# A nanobody against the DUF86 protein of Cruoricaptor ignavus

A tryptophan on a helix is the landmark of this site on the DUF86 domain-containing protein from Cruoricaptor ignavus. All structures and binding effects described here come from computer modelling, with nothing measured at the bench.

Target sequence: MKPEDEARLQHILDSADKILEIYSEVDFRKFSEDWRSQDLMIRHFEIIGEAAKHLSEELRNEYDDVEWRAVMGMRNLLIHQYFEVDVATVWNTVSWDLKPFKQKIEGILAKENKA

Starting nanobody: QVQLQESGGGLVQPGGSLRLSCAASGTNVFKNASGWYRQAPGKERELVASIYKDGYESYAESVEGRFTISRDNVKNTLYLQMNSLKPEDTAMYYCRDSSDTSWGQGTQVTVSS

Predicted structure:
Amino acid sequence: MKPEDEARLQHILDSADKILEIYSEVDFRKFSEDWRSQDLMIRHFEIIGEAAKHLSEELRNEYDDVEWRAVMGMRNLLIHQYFEVDVATVWNTVSWDLKPFKQKIEGILAKENKA
Amino acid sequence: QVQLQESGGGLVQPGGSLRLSCAASGTNVFKNASGWYRQAPGKERELVASIYKDGYESYAESVEGRFTISRDNVKNTLYLQMNSLKPEDTAMYYCRDSSDTSWGQGTQVTVSS
């Protein structure tokens, strides 16, 4: 595995952990009223998407069980016209998708470190 | 360790109703986000309903007004009441808890004229 890919995968995990930390501290009602928490989660989703864009195509093709195009396009999914945050979509993404995604990234790192 | 078992699916005519159940084993189940997904033949799984720890409910646009999610924390059971069923609701239905990343066997719902 290229050192650049390993570093980017680690940045993805670090940002996913920060999103999960915020998620553990609020419920949906608080999140929907707190633009700071919303902005922090979206910022880290953008970091994840940007890091995924810079992964080698070889790595992304080898681990195609990850929906890389969805990950790289996350910002457009989470922000409506006029830069309005889709609060429900952000919350659903964290609630249902982020932890499985994180586990897949951890699996990539574990497999590549054995090779 | 959460194990989830879906039930209550079946064959029903358009306009009919079904109530799906999701029984859970283990502790601290359905304390955070819980929900129902469905997967129609040839399509990806989609989230159709969620209920969160604060009681907030979220629904896919295609089922809003027809489906109602609820939970009973005493029985450790999640429910999906499906009314006014349409052929396009035909799918395998799965429940999930946000603490669990695995899928169960699901329960088949078939809506046919």
């Amino acid at each position: 595995m290229k050192p650049e890919d390993e570093a980017r995968l680690q940045h993805i995990l670090d940002s996913a952990d920060k999103i999960l930390e915020i998620y553990s501290e609020v419920d949906f009602r608080k999140f929907s009223e707190d633009w700071r928490s919303q902005d922090l989660m979206i910022r880290h989703f953008e970091i994840i998407g940007e890091a995924a864009k810079h992964l080698s195509e070889e790595l992304r093709n080898e681990y195609d069980d990850v929906e890389w195009r969805a990950v790289m396009g996350m910002r457009n999914l989470l922000i409506h016209q006029y830069f309005e945050v889709d609060v429900a979509t952000v919350w659903n993404t964290v609630s249902w998708d982020l932890k499985p995604f994180k586990q897949k990234i951890e699996g990539i790192l574990a497999k590549e470190n054995k090779a | 360790q959460v194990q989830l078992q879906e039930s209550g699916g079946g064959l029903v005519q358009p306009g009919g109703s079904l109530r799906l159940s999701c029984a859970a084993s283990g502790t601290n189940v359905f304390k955070n986000a819980s929900g129902w997904y469905r997967q129609a033949p040839g399509k990806e799984r989609e989230l159709v309903a969620s209920i969160y720890k604060d009681g907030y409910e979220s629904y896919a646009e295609s089922v809003e007004g027809r489906f109602t999610i609820s939970r009973d924390n005493v029985k450790n059971t999640l429910y999906l009441q499906m009314n006014s069923l349409k052929p396009e609701d035909t799918a395998m239905y799965y429940c999930r808890d946000s603490s669990d990343t695995s899928w169960g066997q699901g329960t088949q719902v078939t809506v046919s004229s």

Numbering runs sequentially along each chain and follows no antibody scheme. Swaps are always in the binder, and target residues are marked as such.

At the start, binder A33, Y37, L47, S50 and R96 surround that tryptophan, target W96. CDR2 reaches target D27, F28, R29, W91 and N92, while T101 in CDR3 meets target P100 and Q103. Each step modifies the running best, initially this design.

## Step 1: D54N+T101S

Swapped into the running best, D54N+T101S impairs predicted binding. D54 in CDR2 originally lies against the like-charged target D27 and hydrogen-bonds to the backbone of target R29, while T101 hydrogen-bonds to target Q103. Asparagine removes the charge and serine drops a methyl group. The variant has no reliable placement on the target, so the cause is unclear, and both swaps are dropped.

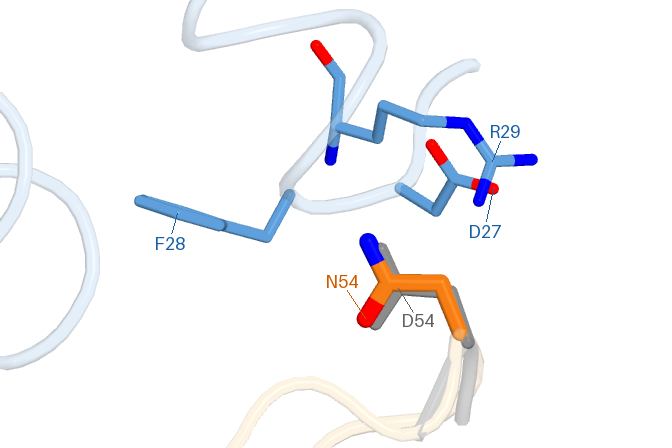
D54N laid onto the earlier pose beside target D27, F28 and R29, with the old side chain gray, the new one orange and target residues blue. The close-ups each come from a single predicted structure, whose polar contacts are dashed; the description keeps to bonds found in a majority of the models.

## Step 2: Y56S

Consider Y56S: relative to the running best, predicted affinity is raised sharply. This CDR2 position rests against target F28 as either tyrosine or serine. With serine, binder Y52 also reaches target F28, and binder S98 meets target W96. Removing the bulky ring probably lets the nanobody settle closer. Y56S is carried forward.

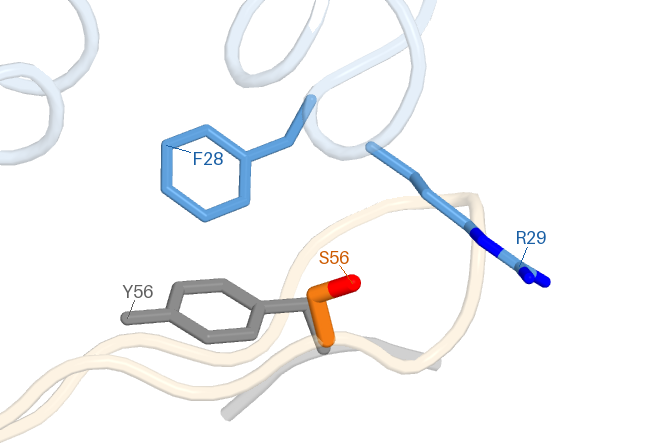
Y56S beside target F28 and R29.

## Step 3: S50T+S98K

Modelled engagement of the target by the S50T+S98K variant wanes steeply. In the running best, S50 in CDR2 hydrogen-bonds to target N92 and W96, and S98 in CDR3 lies against that same tryptophan. No dependable pose emerges after the swaps. Either the extra methyl or the long, charged lysine could crowd the site, and neither is kept.

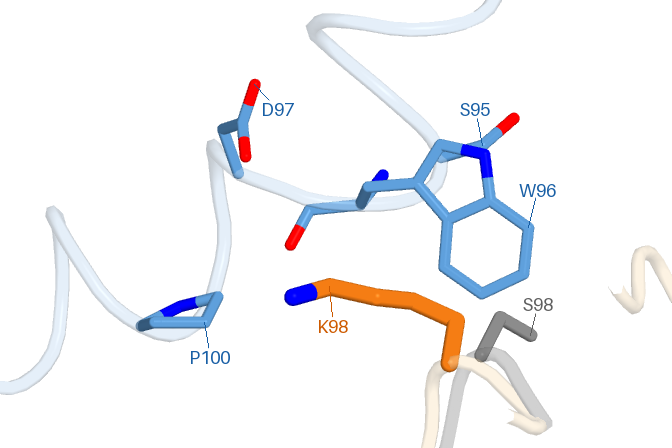
S98K laid onto the earlier pose near target S95, W96, D97 and P100.

## Step 4: S34A+T101D

S34A+T101D: a better binder, by prediction. Position 34 in CDR1 only grazes target W96, before and after. T101 has no consistent contact by this stage, whereas D101 sits against target P100. That contact may help, but so might alanine's effect on the nanobody's own fold. Both swaps are carried forward.

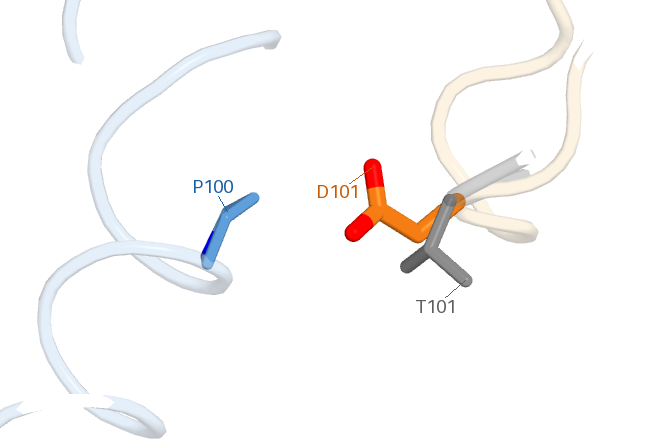
T101D beside target P100.

## Step 5: Y52V+S56N+D97R

For the modelled complex, Y52V+S56N+D97R is a strongly affinity-reducing change. Binder Y52 lies against target F28 and W91 and hydrogen-bonds to target N92, S56 rests on target R29, and D97 in CDR3 brushes target W96. The variant's placement is uncertain. Valine has neither tyrosine's ring nor its hydroxyl, which makes it a plausible cause, though it is not tested alone. All three are dropped.

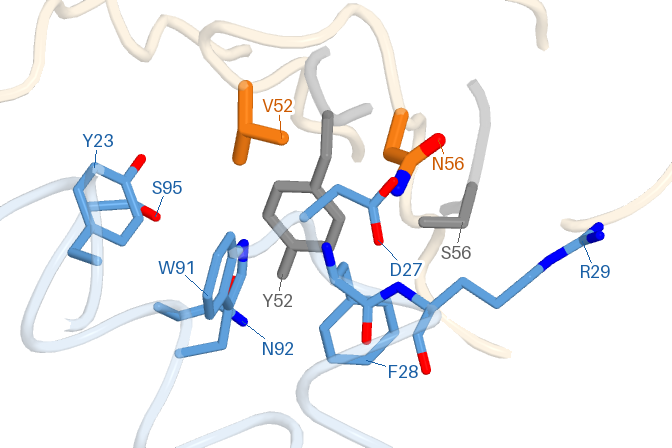
Y52V and S56N with target F28, R29, W91 and N92.

## Step 6: D54F+G55T

The D54F+G55T variant is predicted to be a much weaker binder than the running best. By now D54 forms a salt bridge with target R29 and hydrogen-bonds to the backbone of target F28 and R29, while G55 skims target R29. Phenylalanine cannot supply those side-chain bonds, and replacing glycine may strain the CDR2 turn. No credible pose is found, and the pair is discarded.

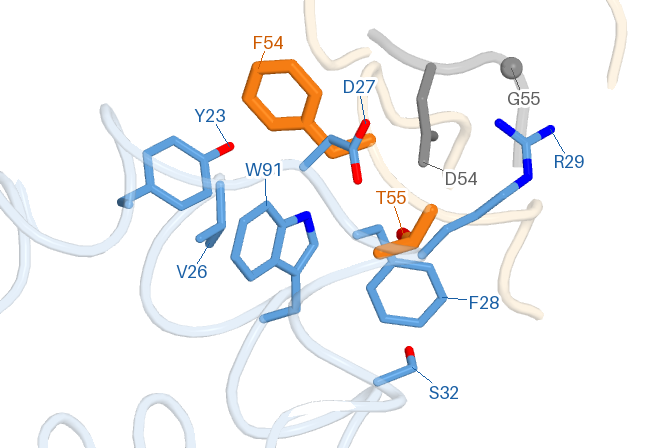
D54F and G55T laid onto the earlier pose near target D27, F28 and R29.

## Step 7: Y52R

Swapped into the running best, Y52R severely impairs predicted binding. The tyrosine offers a ring to target F28 and W91 and a hydrogen bond to target N92. Arginine is flexible and charged, likely a poor match for this aromatic patch, and it leaves the complex without a trustworthy pose. Y52 stays.

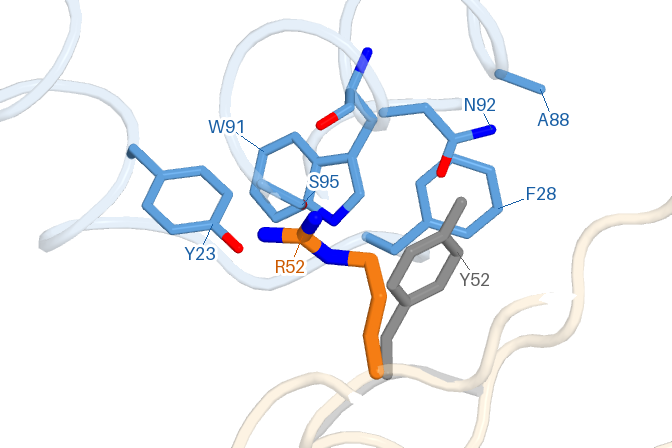
Y52R laid onto the earlier pose among target F28, W91 and N92.

## Step 8: D101R

Consider D101R: computed affinity falls far below that of the running best. The aspartate lies against target P100, while the arginine variant cannot be placed with confidence. One modest contact hardly explains so large a drop, though a long, positive side chain may be unwelcome near target K99. D101 stays.

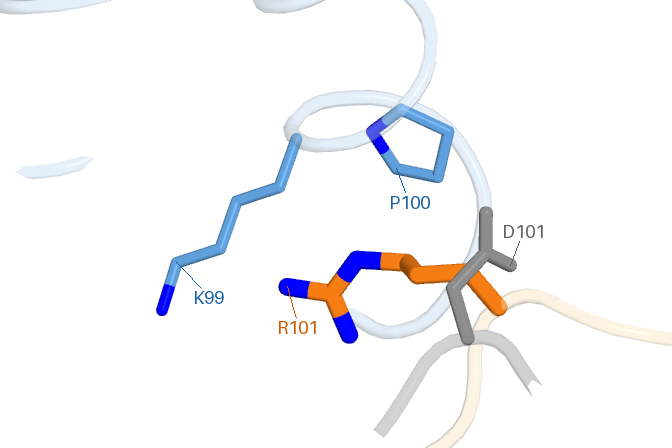
D101R near target K99 and P100.

## Step 9: D54T

Predicted engagement of the target by the D54T variant wanes sharply, and no reliable pose remains. Threonine is neutral and branched, so it cannot form the salt bridge to target R29 and probably fits the backbone of target F28 and R29 less well. This single swap shows that position 54 matters in its own right. It is dropped.

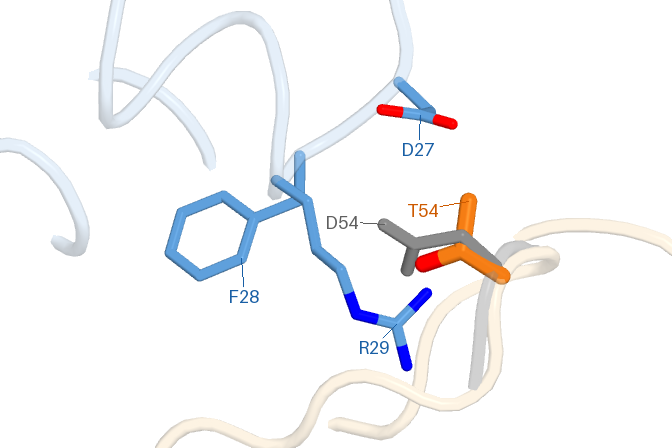
D54T laid onto the earlier pose beside target D27, F28 and R29.

## Step 10: N32D+A33V

N32D+A33V: a better binder in the model. In CDR1, N32 has no lasting contact, and D32 just reaches target Y23. A33 touches target W96, while V33 covers target S95 as well. Valine's extra methyl groups plausibly fill space beside the tryptophan, although the credit cannot be divided between the swaps. Both are carried forward.

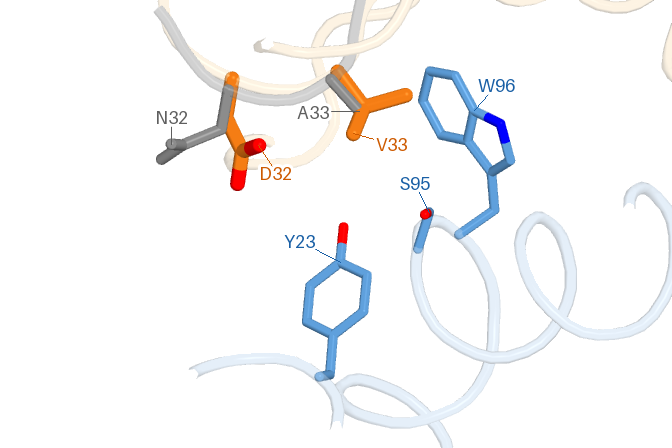
N32D and A33V with target Y23, S95 and W96.

## Step 11: G35E+D54S

For the complex, G35E+D54S is predicted to be a heavily affinity-reducing change. G35 in CDR1 sits at the edge of target W96, where glutamate would add bulk and charge. Serine at 54 gives up the carboxylate that pairs with target R29. Either could account for the loss of a well-defined pose, and neither is kept.

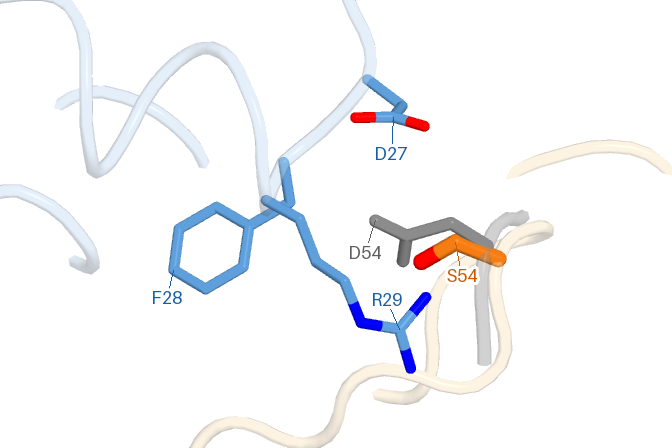
D54S laid onto the earlier pose beside target D27, F28 and R29.

## Step 12: D54Q+D97F

The D54Q+D97F variant is expected to be a weaker binder than the running best. Q54 still touches target D27 but loses the salt bridge and hydrogen bonds to the target F28–R29 segment. Contact with target F28 shifts from binder S56 to S58. F97 only grazes target W96, as the aspartate does. The pair is dropped.

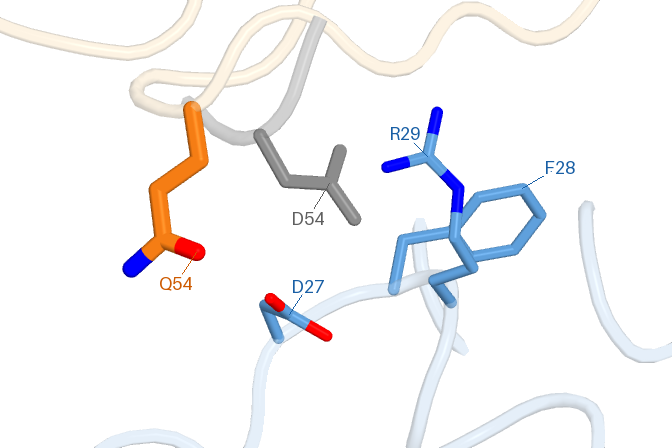
D54Q, from the double swap, beside target D27, F28 and R29.

## Step 13: D54Q

Swapped into the running best alone, D54Q greatly impairs predicted binding. The same bonds disappear, and target F28 again trades binder S56 for S58. Relieving the like-charge pairing with target D27 apparently cannot repay those losses. The milder drop in step 12 suggests that D97F compensates somewhat, though its contacts do not show how. D54 stays.

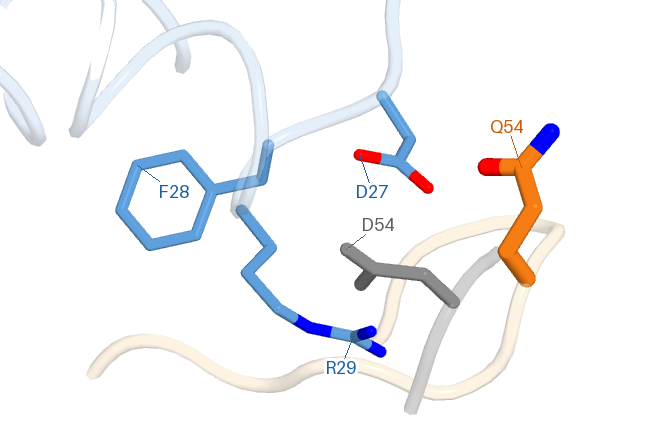
D54Q alone beside target D27, F28 and R29.

## Step 14: S58T+D97N+S98G

Consider S58T+D97N+S98G: relative to the running best, predicted affinity is raised. S58 in CDR2 only skims target A88 and N92, whereas T58 sits against target F28 and A88, as suits its added methyl. Position 97 stays marginal, and G98 has less contact with target W96 than serine does. Binder R96 gains a hydrogen bond to the backbone of target W96, perhaps because CDR3 can adjust. No swap is isolated, and all three are carried forward.

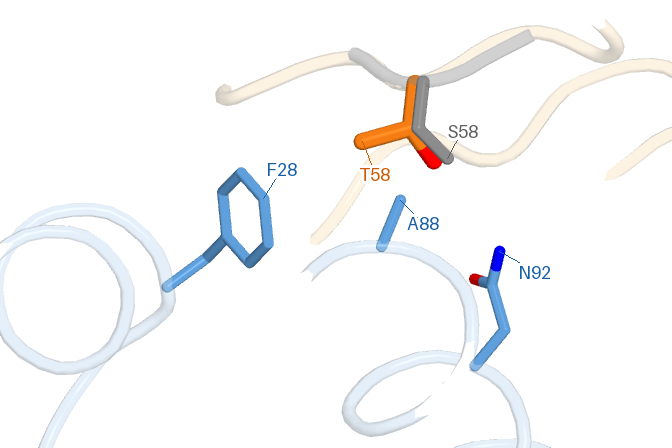
S58T with target F28, A88 and N92.

## Step 15: S50N+S56D+D101F

Computed engagement of the target by the S50N+S56D+D101F variant wanes drastically. In the running best, S50 hydrogen-bonds to target N92 and W96, S56 touches target F28 and hydrogen-bonds to target R29, and D101 brushes target P100. Every replacement is larger, so crowding is possible, but without a dependable pose the cause stays open. None is kept.

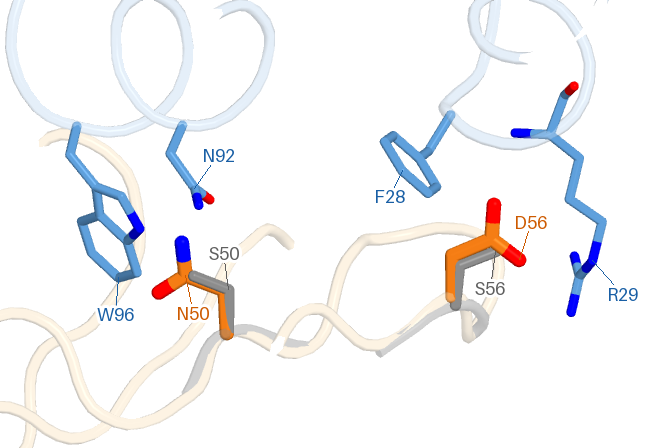
S50N and S56D laid onto the earlier pose near target F28, R29, N92 and W96.

## Step 16: V33D

V33D: a far worse binder, by prediction. The aspartate trades valine's packing against target S95 and W96 for hydrogen bonds to target W91 and S95. Other contacts appear, including a salt bridge from binder R96 to target D97. However, binder S50 loses its hydrogen bond to target W96, and L47 leaves target N92. The new polar contacts seemingly cannot offset placing a charge beside the tryptophan. V33 stays.

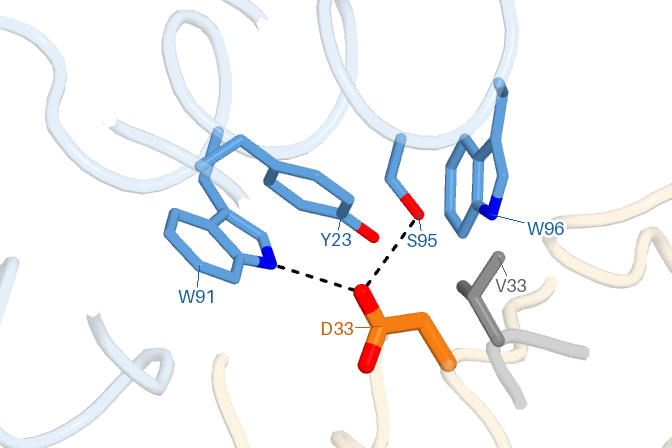
V33D with target Y23, W91, S95 and W96.

## The overall best design

The design from step 14 is the overall best, carrying N32D+A33V+S34A+Y56S+S58T+D97N+S98G+T101D. It is predicted to bind far better than the start, with a confidently modelled interface.

Final sequence: QVQLQESGGGLVQPGGSLRLSCAASGTNVFKDVAGWYRQAPGKERELVASIYKDGSETYAESVEGRFTISRDNVKNTLYLQMNSLKPEDTAMYYCRNGSDDSWGQGTQVTVSS

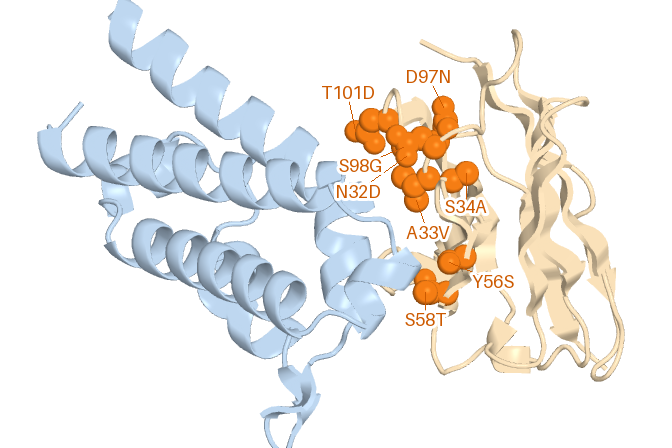
The final complex, with the target pale blue, the binder pale orange and side chains that differ from the start as orange spheres.

## What this target wants

The predictions favor a mostly nonpolar surround for target W96, built from binder V33, framework Y37 and L47, and R96, which also bonds to its backbone. A small hydroxyl side chain at binder position 50 supplies hydrogen bonds to target N92 and W96.

In CDR2, they favor tyrosine at 52 against target F28, W91 and N92, and aspartate at 54 for target R29 and the adjoining backbone. Serine suits 56 far better than tyrosine, and threonine at 58, introduced with other swaps, covers target F28 and A88.

The clearest things to avoid are aspartate at 33, arginine at 52 or 101, and replacing D54, however unfavorable its neighbor, target D27, may look. Enlarging binder G35, S50 or G55 also accompanies predicted losses, though only in combined swaps.